User: The target is an SRPBCC domain-containing protein from Priestia.

Target sequence: MLAAVEKKEDGYIATYNRSLNHSVEKAWDTITKKDKLQKWMSNLEVVDLRKGGTIKFNMNDGTGNSFDISILDFEEQSYLQYEWGEGWVQFELSPKDDGCLLVLKEYIPRL

Starting minibinder: MNANELQLMILELIAVLLEVFLKAEDVDDGDDDKEELKRLVYDLKQRLIRWASMYVKMMKEKKAEENQ

Backbone model:
Amino acid sequence: MLAAVEKKEDGYIATYNRSLNHSVEKAWDTITKKDKLQKWMSNLEVVDLRKGGTIKFNMNDGTGNSFDISILDFEEQSYLQYEWGEGWVQFELSPKDDGCLLVLKEYIPRL
Amino acid sequence: MNANELQLMILELIAVLLEVFLKAEDVDDGDDDKEELKRLVYDLKQRLIRWASMYVKMMKEKKAEENQ
Repeated sequence: MLAAVEKKEDGYIATYNRSLNHSVEKAWDTITKKDKLQKWMSNLEVVDLRKGGTIKFNMNDGTGNSFDISILDFEEQSYLQYEWGEGWVQFELSPKDDGCLLVLKEYIPRL
Repeated sequence: MNANELQLMILELIAVLLEVFLKAEDVDDGDDDKEELKRLVYDLKQRLIRWASMYVKMMKEKKAEENQ
């Protein structure tokens, strides 16, 4: 359950692994599609799914405030990396048994 | 609690919430477990919204202090 933390340059990479009983395709859709995201992670909306594209972050705190964050890198049904705070977050998916392995990473500069 | 601790808590919540949401989608609409899982998804989603808002607010305050 706990994330593994590994030092990298001037910060840290936190890594969290989960084996999911769902295909890469289904997990990928759940992470990237607007109609799926709004059901579980409604702060995020993938506006333009491409390297250099846009995810909109909605505060959902009653203010109506939102801001754009950049997609740093992605590969269809494989991984999605985007800006978060002063670092980044990355979802990685790979086939495993009858489902997939989710590797969720976060770069946290300066702990 | 500092911003880095909140970041890590949000990361773990995202992973748990994704797993619970996927489980909820697998359960048939007529199954008793479906409603329980939907309630858990709703509760975890509300927590994620609160924690993400707190984190963004902390980061905005941090930047304002650095500019003084």

All structures and binding effects here are predictions from computer-generated interfaces, not measurements.

Evaluate E19Y with S53V: better binder, worse binder, or equivalent?

Reply: A worse binder, by prediction. In the binder's first helix, Glu19 forms a salt bridge with target Arg18, while Tyr19 only rests against Arg18 and Leu20. In the second helix, Ser53 hydrogen-bonds to target Asp61, while Val53 leans on Met59. Either lost polar bond could be responsible. The starting design remains the reference.

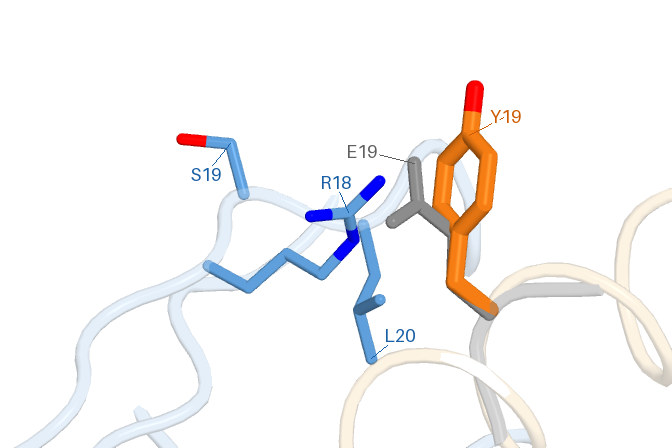
E19Y beside target Arg18 and Leu20, with the old side chain gray, the new one orange and target residues blue. The close-ups each come from a single predicted structure, whose polar contacts are dashed; some don't hold up in repeat predictions, and the text doesn't count them.

User: Could V16E weaken the interaction with the target?

Reply: Unlikely; it is predicted to stay similar. Val16, in the first helix, only grazes target Met1 and Tyr16, and glutamate finds no lasting partner, so little seems to be at stake. The reference keeps valine.

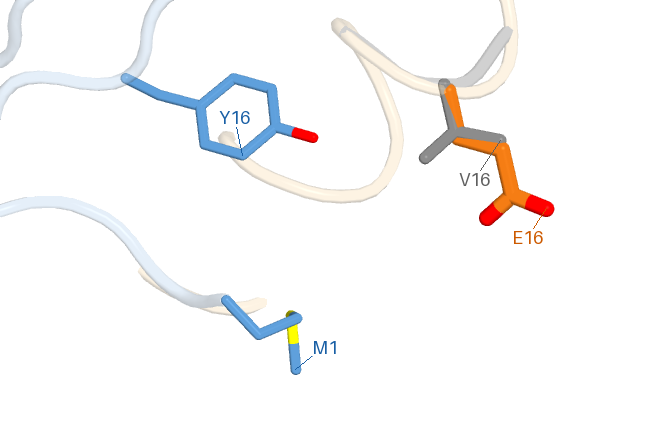
V16E near target Met1 and Tyr16.

User: How does E36R change affinity for the target?

Reply: It probably leaves it unchanged. Neither side chain at this second-helix position stays in contact with the target, which may be why reversing the charge is tolerated. Glu36 stays.

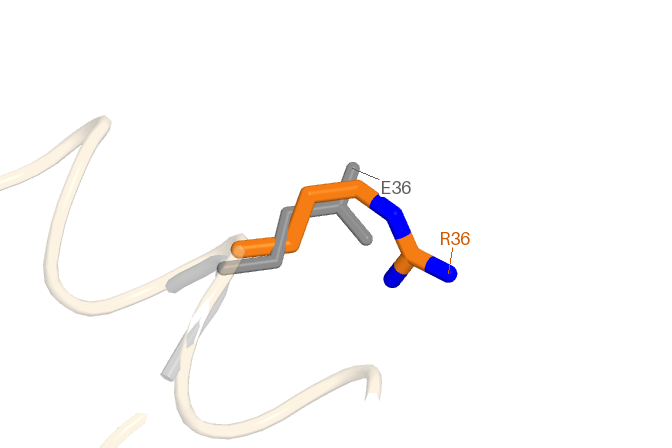
E36R, with no target residue near enough to draw.

User: In the computational model, do K23D and S53N together tighten or loosen the complex?

Reply: They tighten the modelled complex, and this design becomes the reference. Binder Lys23 hardly reaches target His22, whereas Asp23 hydrogen-bonds to it, although binder Leu22 loses its backbone bond to that histidine. Asn53 gives up serine's bond to target Asp61 for bonds to Asn43 and the Met59 backbone, plausibly because an amide can both donate and accept. Binder Lys45 also gains a bond to the target's Gln38 backbone. Neither replacement can be credited alone.

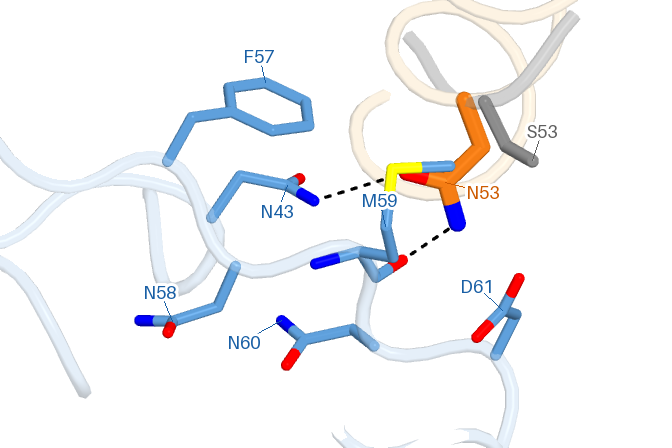
S53N among target Asn43, Met59 and Asp61.

User: Evaluate L18W with L22H: better, worse, or equivalent?

Reply: A far worse binder in the prediction, so both leucines stay. In the first helix, Leu18 nestles against target Thr30, Ile31 and Trp40, and Leu22 against His22, Lys26, Ala27 and Thr30. The new design has no reliable placement on the target. Tryptophan may be too bulky, or histidine too polar, for this largely helical patch.

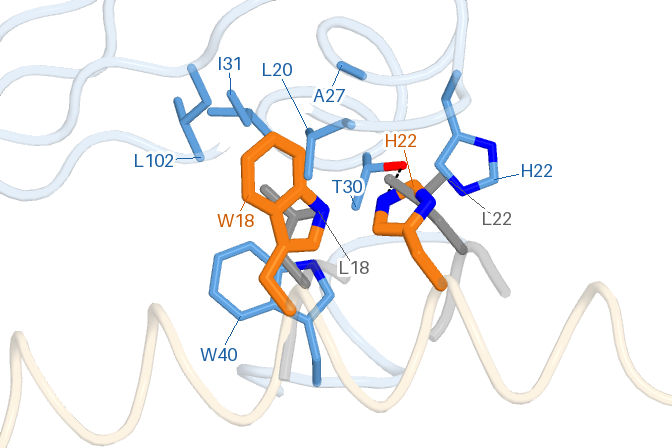
L18W and L22H by target His22, Thr30, Ile31 and Trp40.

User: Could N4F with L22S weaken the interaction?

Reply: Yes, it likely weakens it greatly, and again the binding arrangement is uncertain. Binder Asn4, near the start of the first helix, only brushes target Ile108, Arg110 and Leu111. Leu22 is more deeply engaged, so I suspect the loss of its nonpolar bulk, though Phe4 could contribute. Neither replacement is kept.

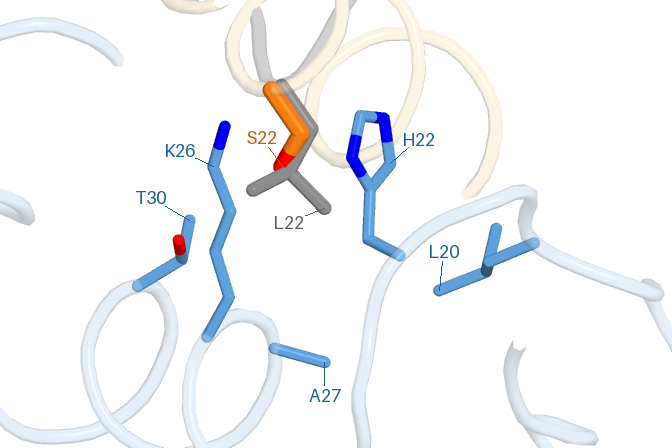
L22S near target His22, Lys26, Ala27 and Thr30.

User: How does E19N change affinity?

Reply: It probably stays about the same. Asn19 exchanges the salt bridge with target Arg18 for a hydrogen bond and still touches Leu20. A neutral polar partner for the arginine appears sufficient. The reference retains Glu19.

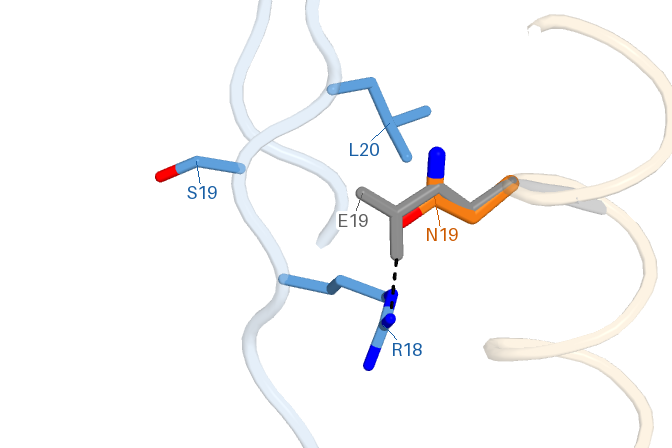
E19N beside target Arg18 and Leu20.

User: In the model, does M59L tighten or loosen the complex?

Reply: Neither; the modelled binding is essentially unchanged. Binder Met59, late in the second helix, lies against Glu86 in a target loop, while the shorter leucine just skims Gly85. That contact seems to contribute little. Methionine stays.

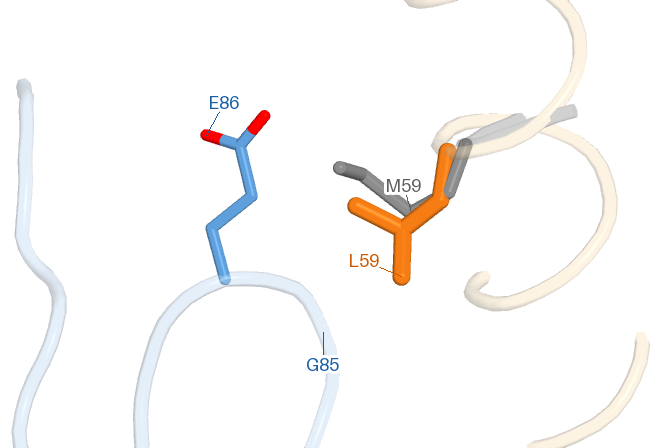
M59L next to target Gly85 and Glu86.

User: Evaluate A52M: better, worse, or equivalent?

Reply: A better binder, as predicted, and the new reference. Ala52, in the second helix, touches only target Phe57. Met52 keeps that contact and extends to Asn43 and Trp84. Its long, flexible, nonpolar side chain probably fills space beside the aromatic rings that alanine leaves empty.

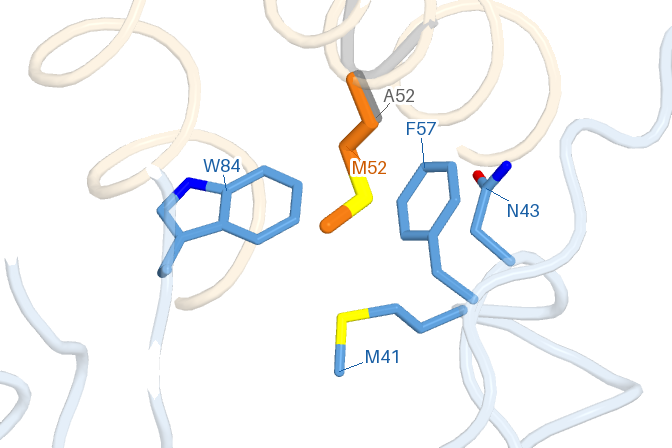
A52M among target Met41, Asn43, Phe57 and Trp84.

User: Could Q7M with L22F weaken the interaction?

Reply: Yes, it likely weakens it severely, so the reference stands. Met7, in the first helix, keeps glutamine's contact with target Glu106 and adds Trp84. Phe22 retains leucine's neighbors and adds target Leu20. However, binder Leu18 loses touch with target Thr30, Glu19 with Leu20, and Asp23 no longer bonds to His22. The larger ring may displace this end of the helix, though Met7 could share the blame.

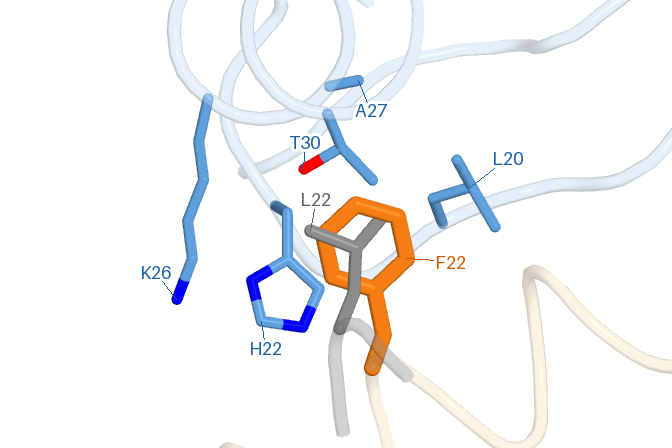
L22F among target Leu20, His22, Lys26, Ala27 and Thr30.

User: How does E12K change affinity?

Reply: Probably very little. Glu12, in the first helix, rests against target Met1, while lysine lies along Tyr16. Neither forms a salt bridge, so charge seems unimportant here. Glu12 is retained.

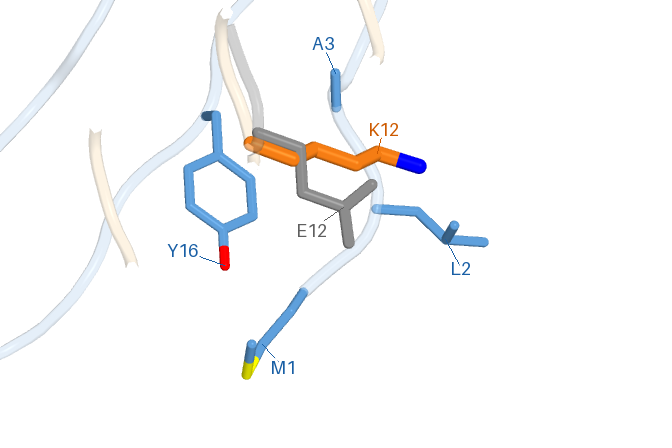
E12K near target Met1 and Tyr16.

User: In the model, does K62R tighten or loosen the complex?

Reply: Neither, by prediction. Arg62 preserves the salt bridge that Lys62 makes from the second helix to target Glu86. It also approaches the like-charged target Arg110, with no evident net cost. The reference keeps lysine.

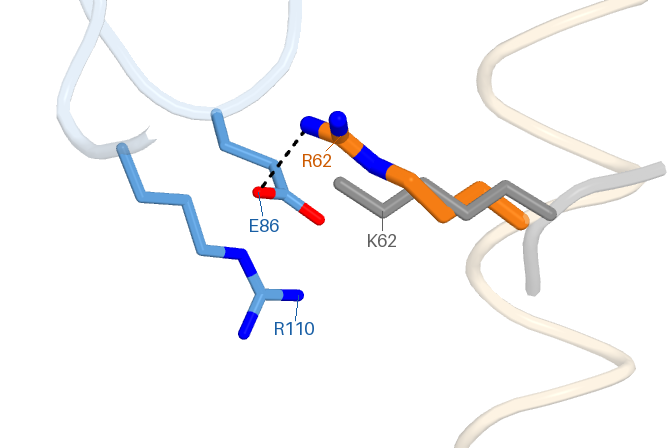
K62R with target Glu86 and Arg110.

User: Evaluate E12I: better, worse, or equivalent?

Reply: Equivalent in the prediction, and not adopted. Isoleucine loses glutamate's contact with target Met1 and makes no stable substitute. With acidic, basic and nonpolar residues faring alike, binder position 12 looks permissive.

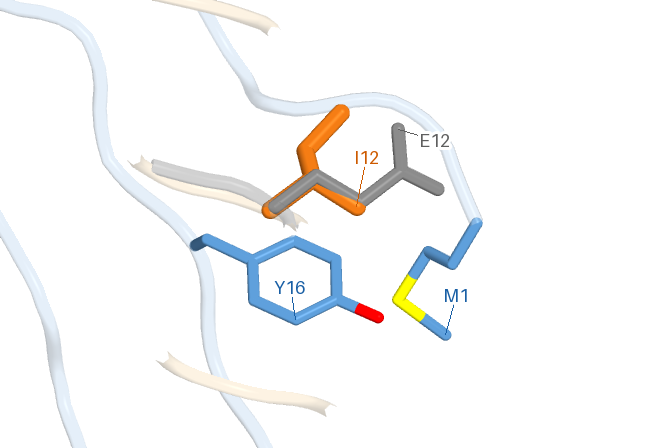
E12I near target Met1 and Tyr16.

User: Could E19A with F21L weaken the interaction?

Reply: Yes, it likely weakens it. Ala19 still touches target Arg18 but loses the salt bridge and the Leu20 contact. Phe21, in the first helix, spans target Thr30, Lys39 and Trp40, whereas leucine reaches only Trp40. Binder Glu25 also switches its salt bridge from target Lys36 to Lys26, and Lys45 loses its bond to Gln38. Either smaller side chain could account for the decline, and both are dropped.

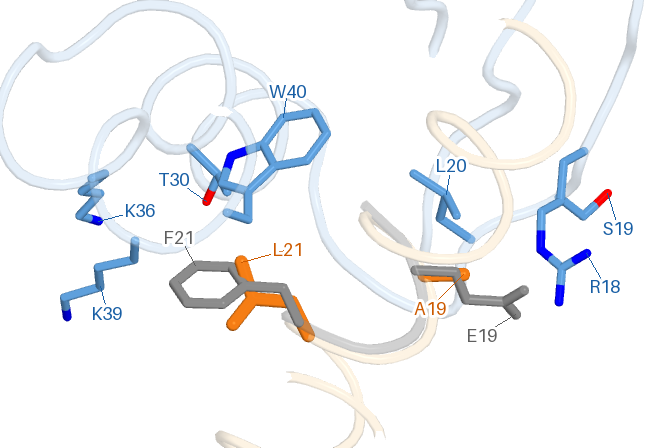
E19A and F21L with target Arg18, Leu20, Thr30, Lys39 and Trp40.

User: How does F21Y change affinity?

Reply: It probably leaves it where it is. Tyrosine covers target Thr30, Lys39 and Trp40 just as phenylalanine does. The shared ring seems to do the work, with no apparent benefit from the hydroxyl. Phe21 stays.

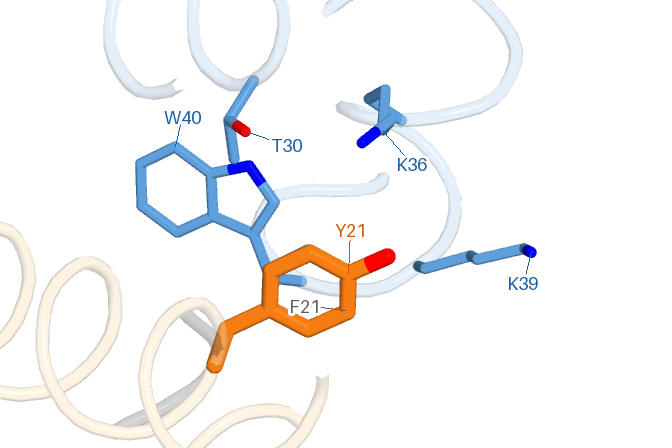
F21Y against target Thr30, Lys39 and Trp40.

User: In the model, does Q7T tighten or loosen the complex?

Reply: It tightens the modelled complex and gives a new reference. In the preceding reference, Gln7 simply rests against target Glu106. Thr7 hydrogen-bonds to both Glu106 and Trp84 and touches Ile108. Nearby, binder Leu11 trades target Ala14 for Val89 and Lys105. A short side chain with a hydroxyl may seat the helix more snugly against these strands.

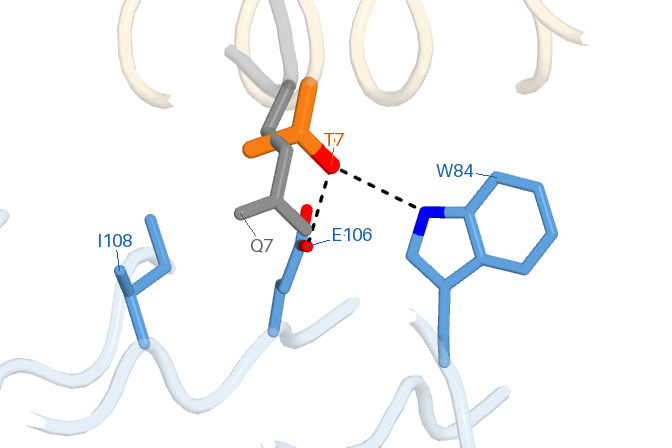
Q7T with target Trp84, Glu106 and Ile108.

User: Evaluate L48F: better, worse, or equivalent?

Reply: A far worse binder, according to the prediction, so leucine stays. Leu48, in the second helix, sits against target Met41, and phenylalanine reaches Asn43 as well. Yet binder Met52 loses target Met41, Leu11 loses Val89, and Lys45 loses its bond to the Gln38 backbone. The rigid ring probably crowds a spot that leucine already fills.

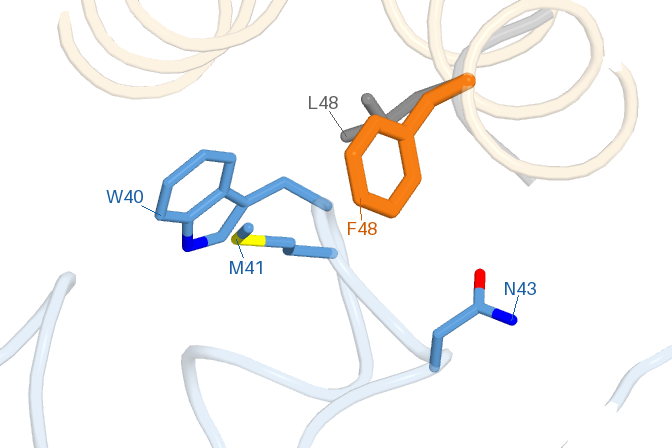
L48F beside target Trp40, Met41 and Asn43.

User: Which design is best overall?

Reply: The one carrying Q7T, K23D, A52M and S53N, which is predicted to bind far better than the start, with a confidently modelled interface.

Its sequence: MNANELTLMILELIAVLLEVFLDAEDVDDGDDDKEELKRLVYDLKQRLIRWMNMYVKMMKEKKAEENQ

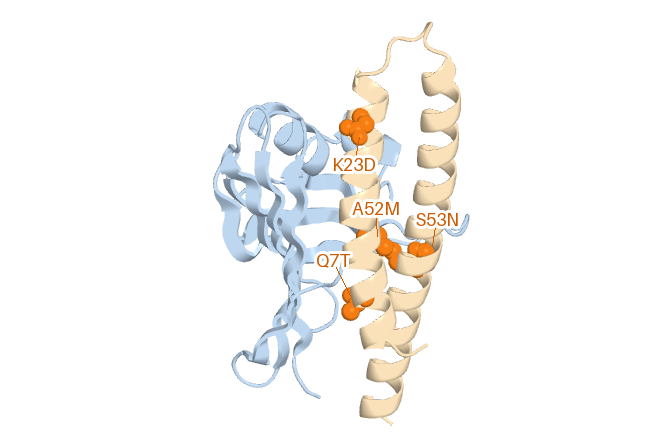
The final complex, with the target pale blue, the binder pale orange and side chains that differ from the start as orange spheres.

User: What does this target want from a binder?

Reply: The predictions favor a nonpolar face with well-matched side-chain sizes. On the binder's first helix, Leu11 and Ile14 meet target strand residues including Leu104, while Leu17, Leu18 and an aromatic ring at 21 gather around target Trp40, and Leu22 covers Ala27 and Thr30. Of these, 11, 14 and 17 are supported by contacts alone. On the second helix, the predictions favor leucine at 48 against target Met41 and methionine at 52 reaching Phe57 and Trp84.

Around that core, they favor polar partners: threonine at 7 for target Trp84 and Glu106, glutamate or asparagine at 19 for Arg18, and, as a pair, Asp23 for His22 and Asn53 for Asn43 and the Met59 backbone. Lysine or arginine at 62 pairs with target Glu86. Binder positions 12, 16, 36 and 59 tolerate the replacements tried.

The predictions argue against phenylalanine at 48. They also counsel against replacing Leu22, enlarging Leu18, shrinking Phe21 or removing the bonds to the target at 19 and 53, although those warnings come from paired replacements.